Q: A methionine sits midway along the target's first helix, among alanines and near a glutamate. What protein is this, and what faces it?

A: It is a LexA repressor DNA-binding domain-containing protein from Lachnospiraceae, facing a 90-residue minibinder. All structures here are computed, and every effect on binding comes from calculation rather than experiment.

Q: These are the sequences, then.

Target: MKPQHAAIKMAIIEYIQKHGYPPTVREIAKMTGYKSTSSAQGHLVKMFELGILETDEKPGTSRAIRVPGYKFEMR

Starting binder: SNVSFKELEDAFDEFLRLLKEGSSAKSEEEKRAVRRRFAEYFWILAEKYGLPTGFDSLEELANFLVNELNDDDFKLLASFIIRRLREAMQ

Modelled complex:
């Protein structure tokens, strides 16, 4: 796992904990300091390939990211 | 108790200052010790402030930071973690 993957995973988990839904790719880029969504998207594609992230939707679908093994308490 | 958390936060702030200033040559043993100490600070403070570490245990986090990252990669991830911790502590 690359350091960028660890940072992105942390950011996604934190976002879901705060909002109750996953971040968009643009929000991920902002949270992790990438200047463009395409840089962040490249890492996300790899993280999906490695199983660090999952989705039930088509690649690029907004707010479709899940983090395996994490439970998010709601209210 | 409450004093121990204040002391921990003060010690972490001093550790971060030294980490930023003392980026020059260190032995490999010293680098591993610094990274383990960083993992320990992150683990405790993350739990206090409700921040996810992304790892199942301190040992997994420490192994990643100590054994799986080169110097540039560690600096990258540490900078991100430090930013998250400072924002959570506000």
């Amino acid at each position: 796992m690359k350091p960028q993957h660890a940072a992105i995973k942390m950011a996604i988990i934190e976002y879901i904990q705060k909002h109750g839904y996953p971040p968009t790719v643009r929000e991920i880029a902002k949270m992790t300091g990438y200047k463009s969504t395409s840089s962040a998207q490249g890492h996300l594609v790899k993280m999906f390939e490695l199983g660090i992230l999952e989705t039930d939707e088509k690649p690029g679908t907004s707010r479709a990211i899940r983090v395996p093994g994490y439970k998010f308490e709601m209210r | 108790s409450n004093v121990s958390f204040k002391e921990l936060e003060d010690a972490f702030d001093e550790f971060l200052r030294l980490l930023k200033e003392g980026s020059s040559a260190k032995s490999e043993e010293e680098k591993r010790a610094v990274r383990r100490r960083f993992a320990e600070y992150f683990w405790i403070l993350a739990e206090k402030y409700g921040l996810p570490t992304g790892f199942d245990s301190l040992e997994e986090l420490a192994n990643f930071l100590v054994n799986e990252l080169n110097d540039d990669d560690f600096k990258l991830l540490a900078s991100f973690i430090i930013r998250r911790l400072r924002e959570a502590m506000q």

A: Yes. Replacements are always in the binder, and each variant is built from and compared with the reference, the best design so far.

Q: Phe80, in the binder's fourth helix, rests against the target's Ala7, Met10 and Thr32. What does F80M do to predicted affinity?

A: Lowers it sharply, leaving no reliable placement for the binder. A flexible chain probably cannot substitute for the broad, rigid ring.

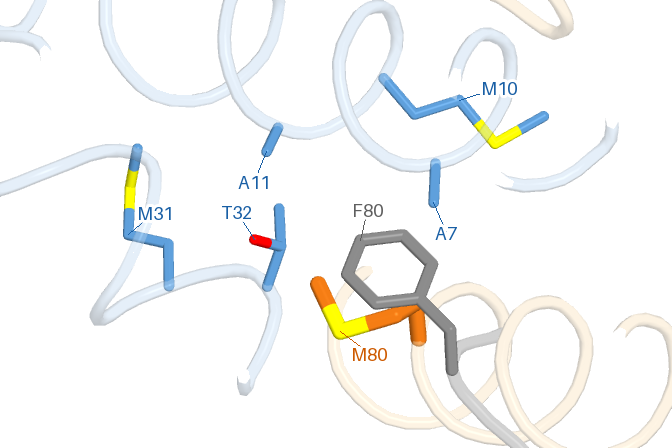
F80M, with the old side chain gray, the new one orange, and target residues including Ala7, Met10 and Thr32 blue. In every panel, a dashed line is a polar contact in that particular model; the discussion ignores those that don't recur across predictions.

Q: Nearby, Arg83 hydrogen-bonds to the target's Met31 backbone. Would R83Y hurt binding?

A: Yes, it's predicted to hurt. Tyrosine finds no lasting contact, perhaps lacking arginine's flexible reach.

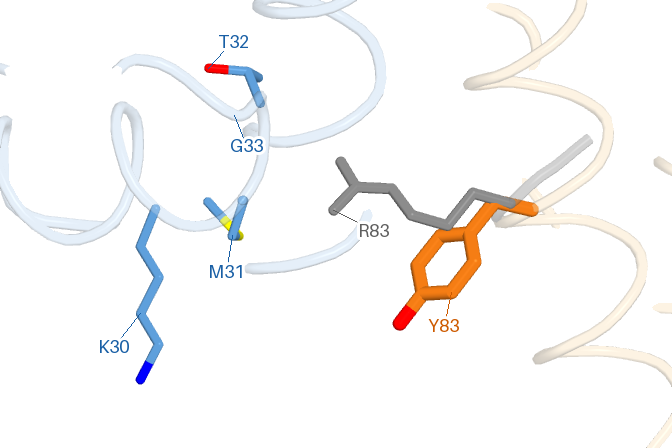
R83Y beside the target's Met31 and Thr32.

Q: Asp73, in the same helix, touches the target's Pro3. In the model, does D73N tighten or loosen the complex?

A: It loosens it greatly, and the placement becomes uncertain. Asparagine is similar in size, so the lost negative charge may be responsible.

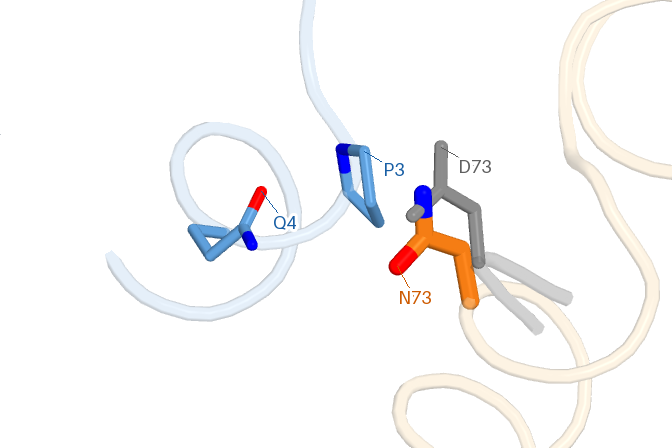
D73N near the target's Pro3 and Gln4.

Q: Ile81 lies against the target's Met10. Is I81M a predicted gain or loss?

A: Seemingly a gain, and it becomes the reference. Met81 touches the same residue; its unbranched chain may fit more comfortably.

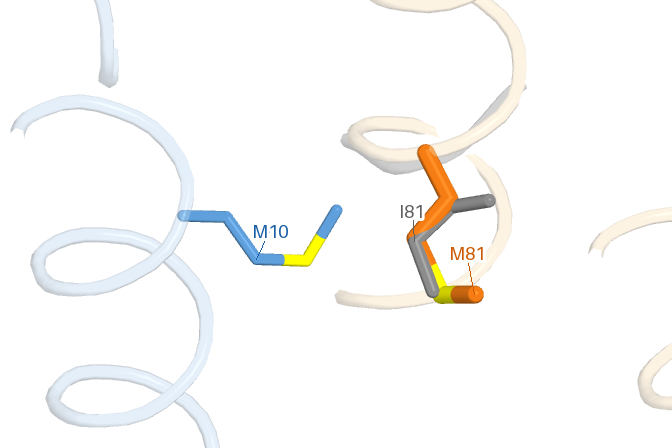
I81M with the target's Met10.

Q: Loop residue Leu69 meets the target's Pro3. Briefly: L69F and predicted binding?

A: Impairs it badly. Phe69 still reaches Pro3, but the binder shifts, losing contacts with the target's Met1, Lys9 and Met10. The ring may not fit these particular surroundings.

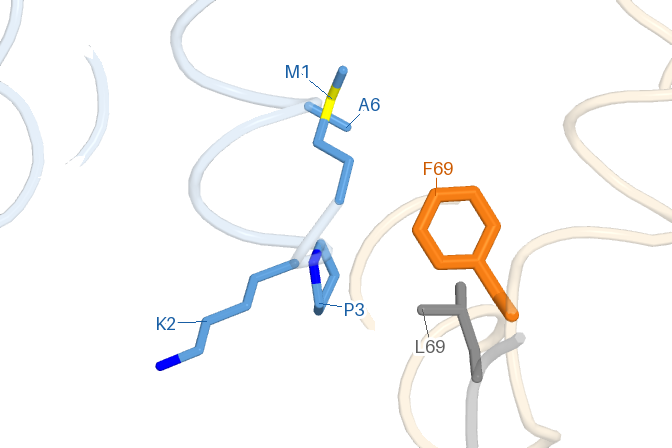
L69F near the target's Met1, Lys2 and Pro3.

Q: Phe64, in the third helix, touches the target's Met1 and Ala6, while Leu76, in the fourth, currently has no stable contact. Is modelled binding impaired by F64L/L76Y?

A: Not at all; it's enhanced, and both carry forward. Leu64 keeps only Met1, while Tyr76 covers the target's Pro3 and Gln4. The binder's Glu68 gains a hydrogen bond to the Met1 backbone as its Phe55 leaves that residue. The added coverage may help, but neither replacement can be credited alone.

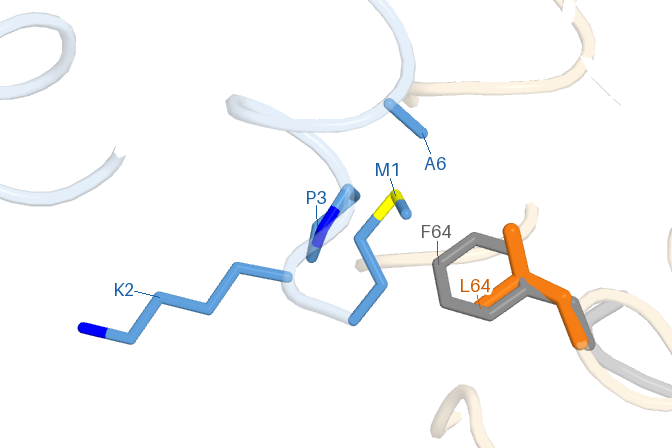
F64L beside the target's Met1 and Ala6.

Q: Asp73 still touches the target's Pro3. What does D73E do to predicted affinity?

A: Nothing meaningful, so aspartate stays. Glutamate keeps the contact. Set beside asparagine, this suggests charge matters more than length, perhaps because a target helix begins here, where negative charge is usually welcome.

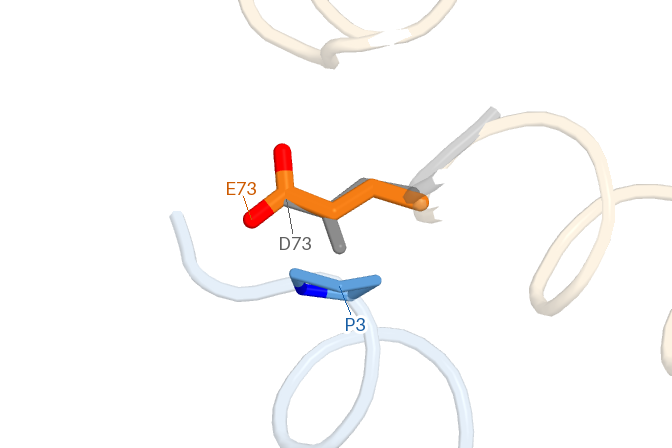
D73E with the target's Pro3.

Q: In the binder's loops, Leu51 touches the target's Glu14 and Leu69 its Pro3. Would L51Y/L69Y hurt binding?

A: No, it should help, actually, and this becomes the reference. Tyr51 lies against Glu14 and hydrogen-bonds to it. Tyr69 hydrogen-bonds to the target's Met1 backbone and covers Lys2 and Pro3. Some contacts elsewhere disappear, including a hydrogen bond to the target's Lys9. Tyrosine offers both a flat surface and a hydroxyl, though the two contributions aren't separated.

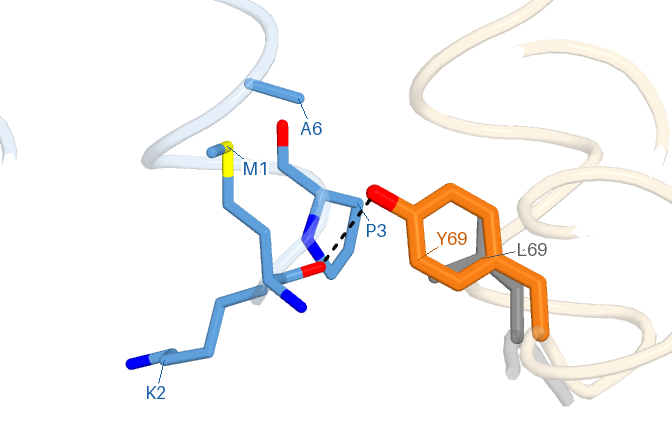
L69Y alongside the target's Met1, Lys2 and Pro3.

Q: Phe80 spans the target's Ala7, Met10 and Thr32; neighbouring Arg84 forms a salt bridge with Glu14 and touches Met31. Does F80L/R84K tighten or loosen the modelled complex?

A: It loosens it greatly. Leu80 misses Thr32, and Lys84 keeps the salt bridge but loses Met31. The binder's Tyr51 also leaves Glu14. Both smaller side chains may contribute.

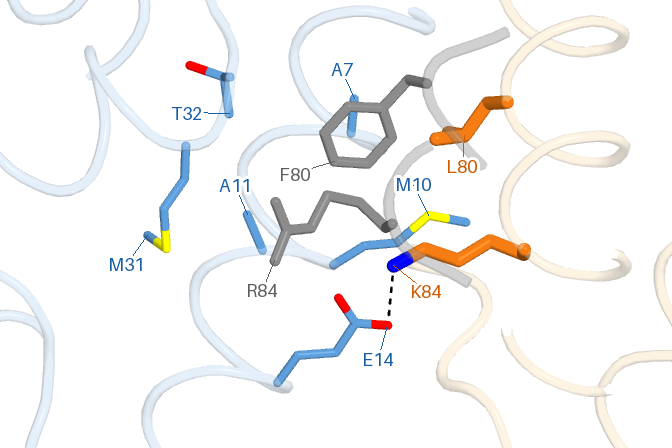
F80L/R84K with the target's Met10, Glu14, Met31 and Thr32.

Q: Starting again from Phe80 and its three contacts, is F80I a predicted gain or loss?

A: Seemingly a loss. Isoleucine reaches the target's Ala7 and Thr32 but not Met10, despite new contacts from the binder's Tyr51 and Tyr76. It appears too small to span the patch.

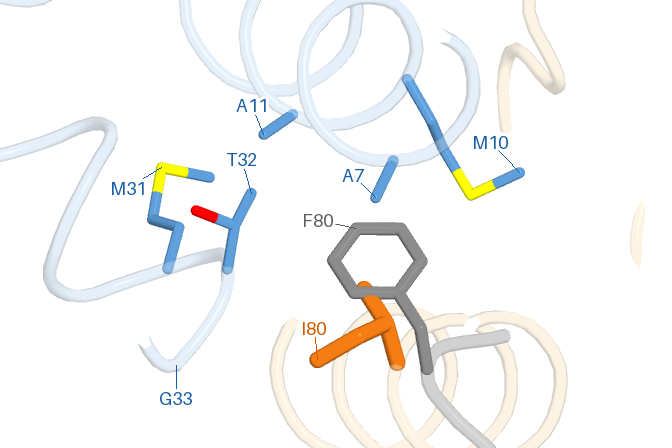
F80I facing the target's Ala7, Met10 and Thr32.

Q: Tyr69 bonds to the target's Met1 backbone and covers Lys2 and Pro3. Briefly: Y69F and predicted binding?

A: No real effect; tyrosine stays. Phenylalanine loses the hydrogen bond but keeps the packing, so the hydroxyl seems dispensable. Phe69 fared badly earlier, so its effect apparently depends on the intervening replacements, perhaps the smaller Leu64.

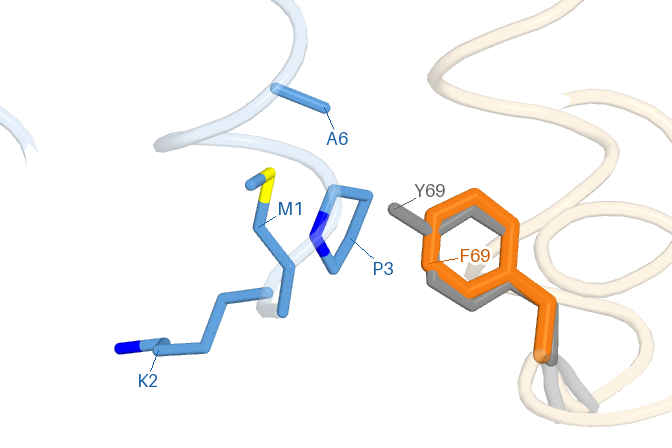
Y69F beside the target's Met1, Lys2 and Pro3.

Q: Phe80 and Met81 both touch the target's Met10. Is modelled binding impaired by F80Q/M81S?

A: Yes, impaired. Gln80 touches the target's Ala7 and bonds to its Thr32 backbone, while Ser81 only grazes Met10. New hydrogen bonds apparently don't repay the lost nonpolar cover.

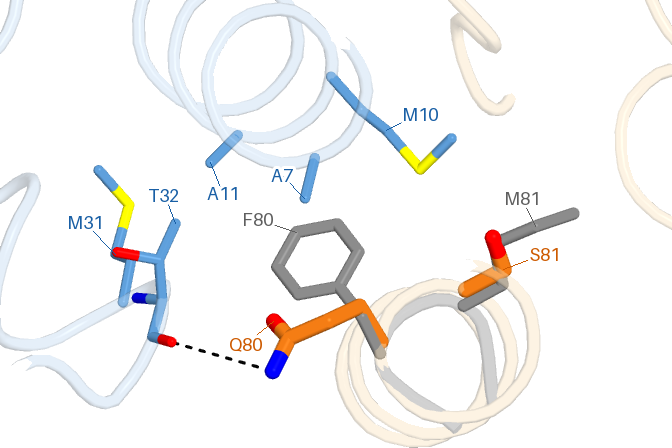
F80Q/M81S around the target's Ala7, Met10 and Thr32.

Q: Glu68, in the third helix, now just brushes the target's Met1; Leu77, in the fourth, sits against Ala6 and Ala7. What does E68L/L77Q do to predicted affinity?

A: Lowers it sharply, with no trustworthy arrangement of the complex. A polar amide facing two alanines is a plausible cause, though E68L may share responsibility.

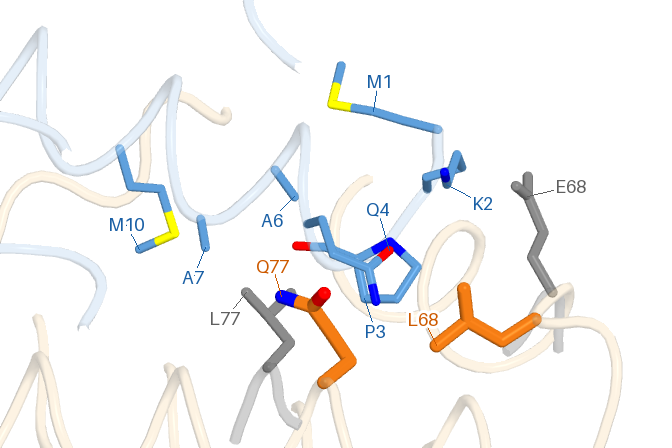
E68L/L77Q laid onto the reference pose, near the target's Met1, Ala6 and Ala7.

Q: Loop residue Pro52 touches the target's Ile13 and Gln17, and Phe80 has its usual three contacts. Would P52E/F80K hurt binding?

A: Yes, it's predicted to hurt. Glu52 keeps both contacts, but Lys80 retains only the target's Ala7. Losing the ring is the likelier cause, although it isn't isolated here.

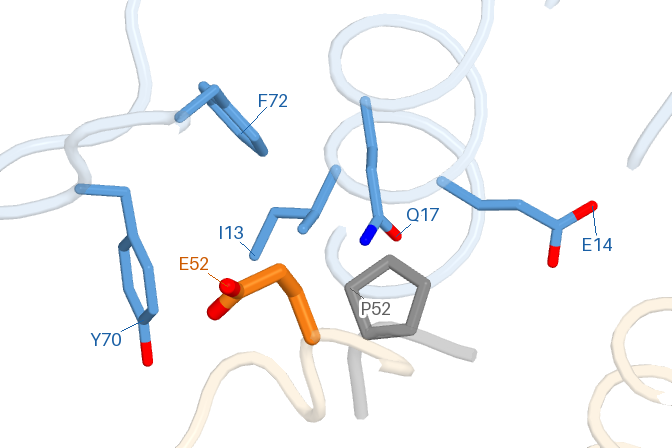
P52E near the target's Ile13 and Gln17.

Q: Leu77 faces the target's Ala6 and Ala7. In the model, does L77K tighten or loosen the complex?

A: It loosens it greatly, and the binder has no dependable position. Alanine methyl groups offer nothing to offset a buried charge, which probably explains it.

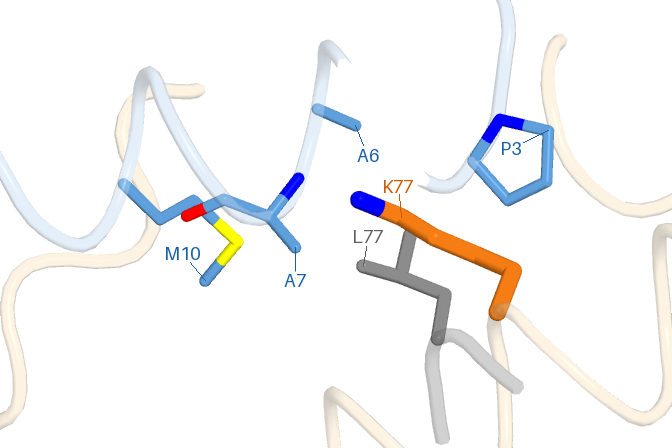
L77K laid onto the reference pose, facing the target's Ala6 and Ala7.

Q: With Pro52 against the target's Ile13 and Gln17, and Phe80 over Ala7, Met10 and Thr32, is P52L/F80D a predicted gain or loss?

A: Seemingly a loss. Leu52 additionally reaches the target's Tyr70 and Phe72, but Asp80 scarcely meets Ala7, and the binder's Tyr51 loses its hydrogen bond to Glu14. A short, charged group at 80 could mask any benefit from leucine.

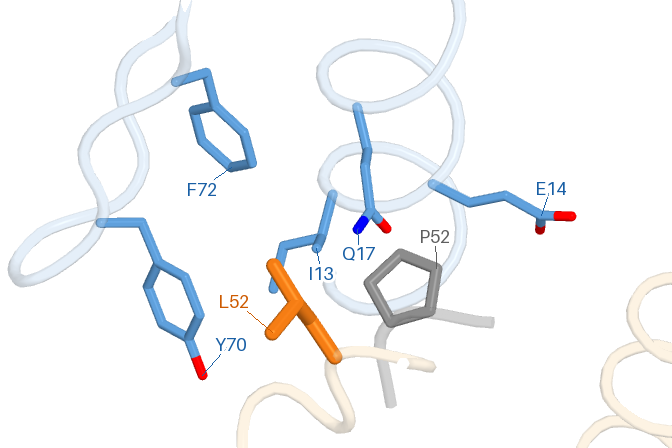
P52L among the target's Ile13, Gln17, Tyr70 and Phe72.

Q: Arg83 bonds to the target's Met31 backbone; Arg84 touches Met31 and pairs with Glu14. Briefly: R83K/R84D and predicted binding?

A: Impairs it severely, and no credible docked structure emerges. Asp84 would be expected to repel Glu14, and Lys83 may bond less well; their shares are unknown.

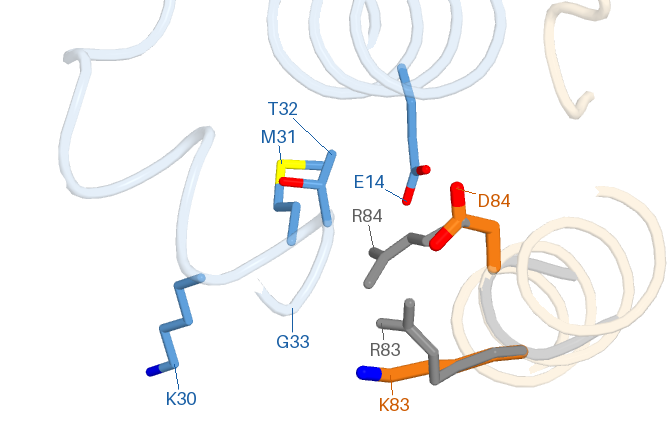
R83K/R84D laid onto the reference pose, near the target's Glu14 and Met31.

Q: Phe42, in the second helix, touches the target's Met10, and Leu77 its Ala6 and Ala7. Is modelled binding impaired by F42L/L77F?

A: Yes, heavily. Leu42 no longer holds Met10, and Phe77 keeps only Ala6. One may be too short and the other too bulky.

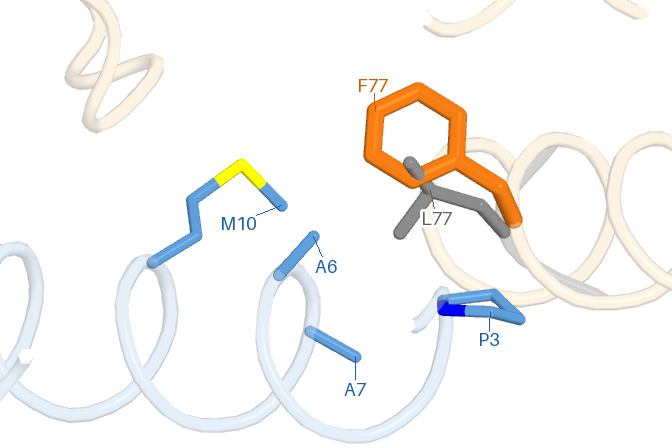
L77F beside the target's Ala6, Ala7 and Met10.

Q: Which design is best overall?

A: The one carrying L51Y/F64L/L69Y/L76Y/I81M. It is predicted to bind far better than the start, with a confidently modelled interface.

Its sequence: SNVSFKELEDAFDEFLRLLKEGSSAKSEEEKRAVRRRFAEYFWILAEKYGYPTGFDSLEELANLLVNEYNDDDFKYLASFMIRRLREAMQ

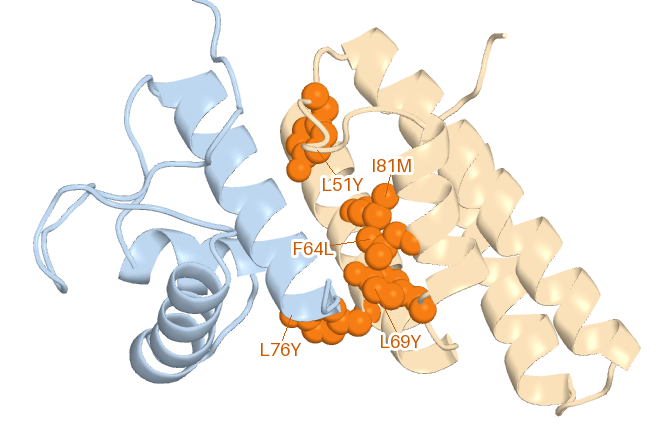
The final complex, target pale blue and binder pale orange, with side chains that differ from the start as orange spheres.

Q: What does this target want from a binder?

A: The predictions favor a nonpolar centre: Phe42, Phe80 and Met81 around the target's Met10, and Leu77 against its Ala6 and Ala7. Near the target's Pro3, they favor an acid at 73 and aromatic rings at 69 and 76, with the ring at 69 depending on its surroundings. At the edges, they favor Tyr51 and Arg84 engaging the target's Glu14, Arg83 reaching its Met31 backbone, and Pro52 left against its Ile13 and Gln17.

They disfavor giving up the ring at 80, neutralizing 73, or placing charge at 77. Judging from paired replacements only, a polar or bulky residue at 77 and an acid at 84 also look best avoided.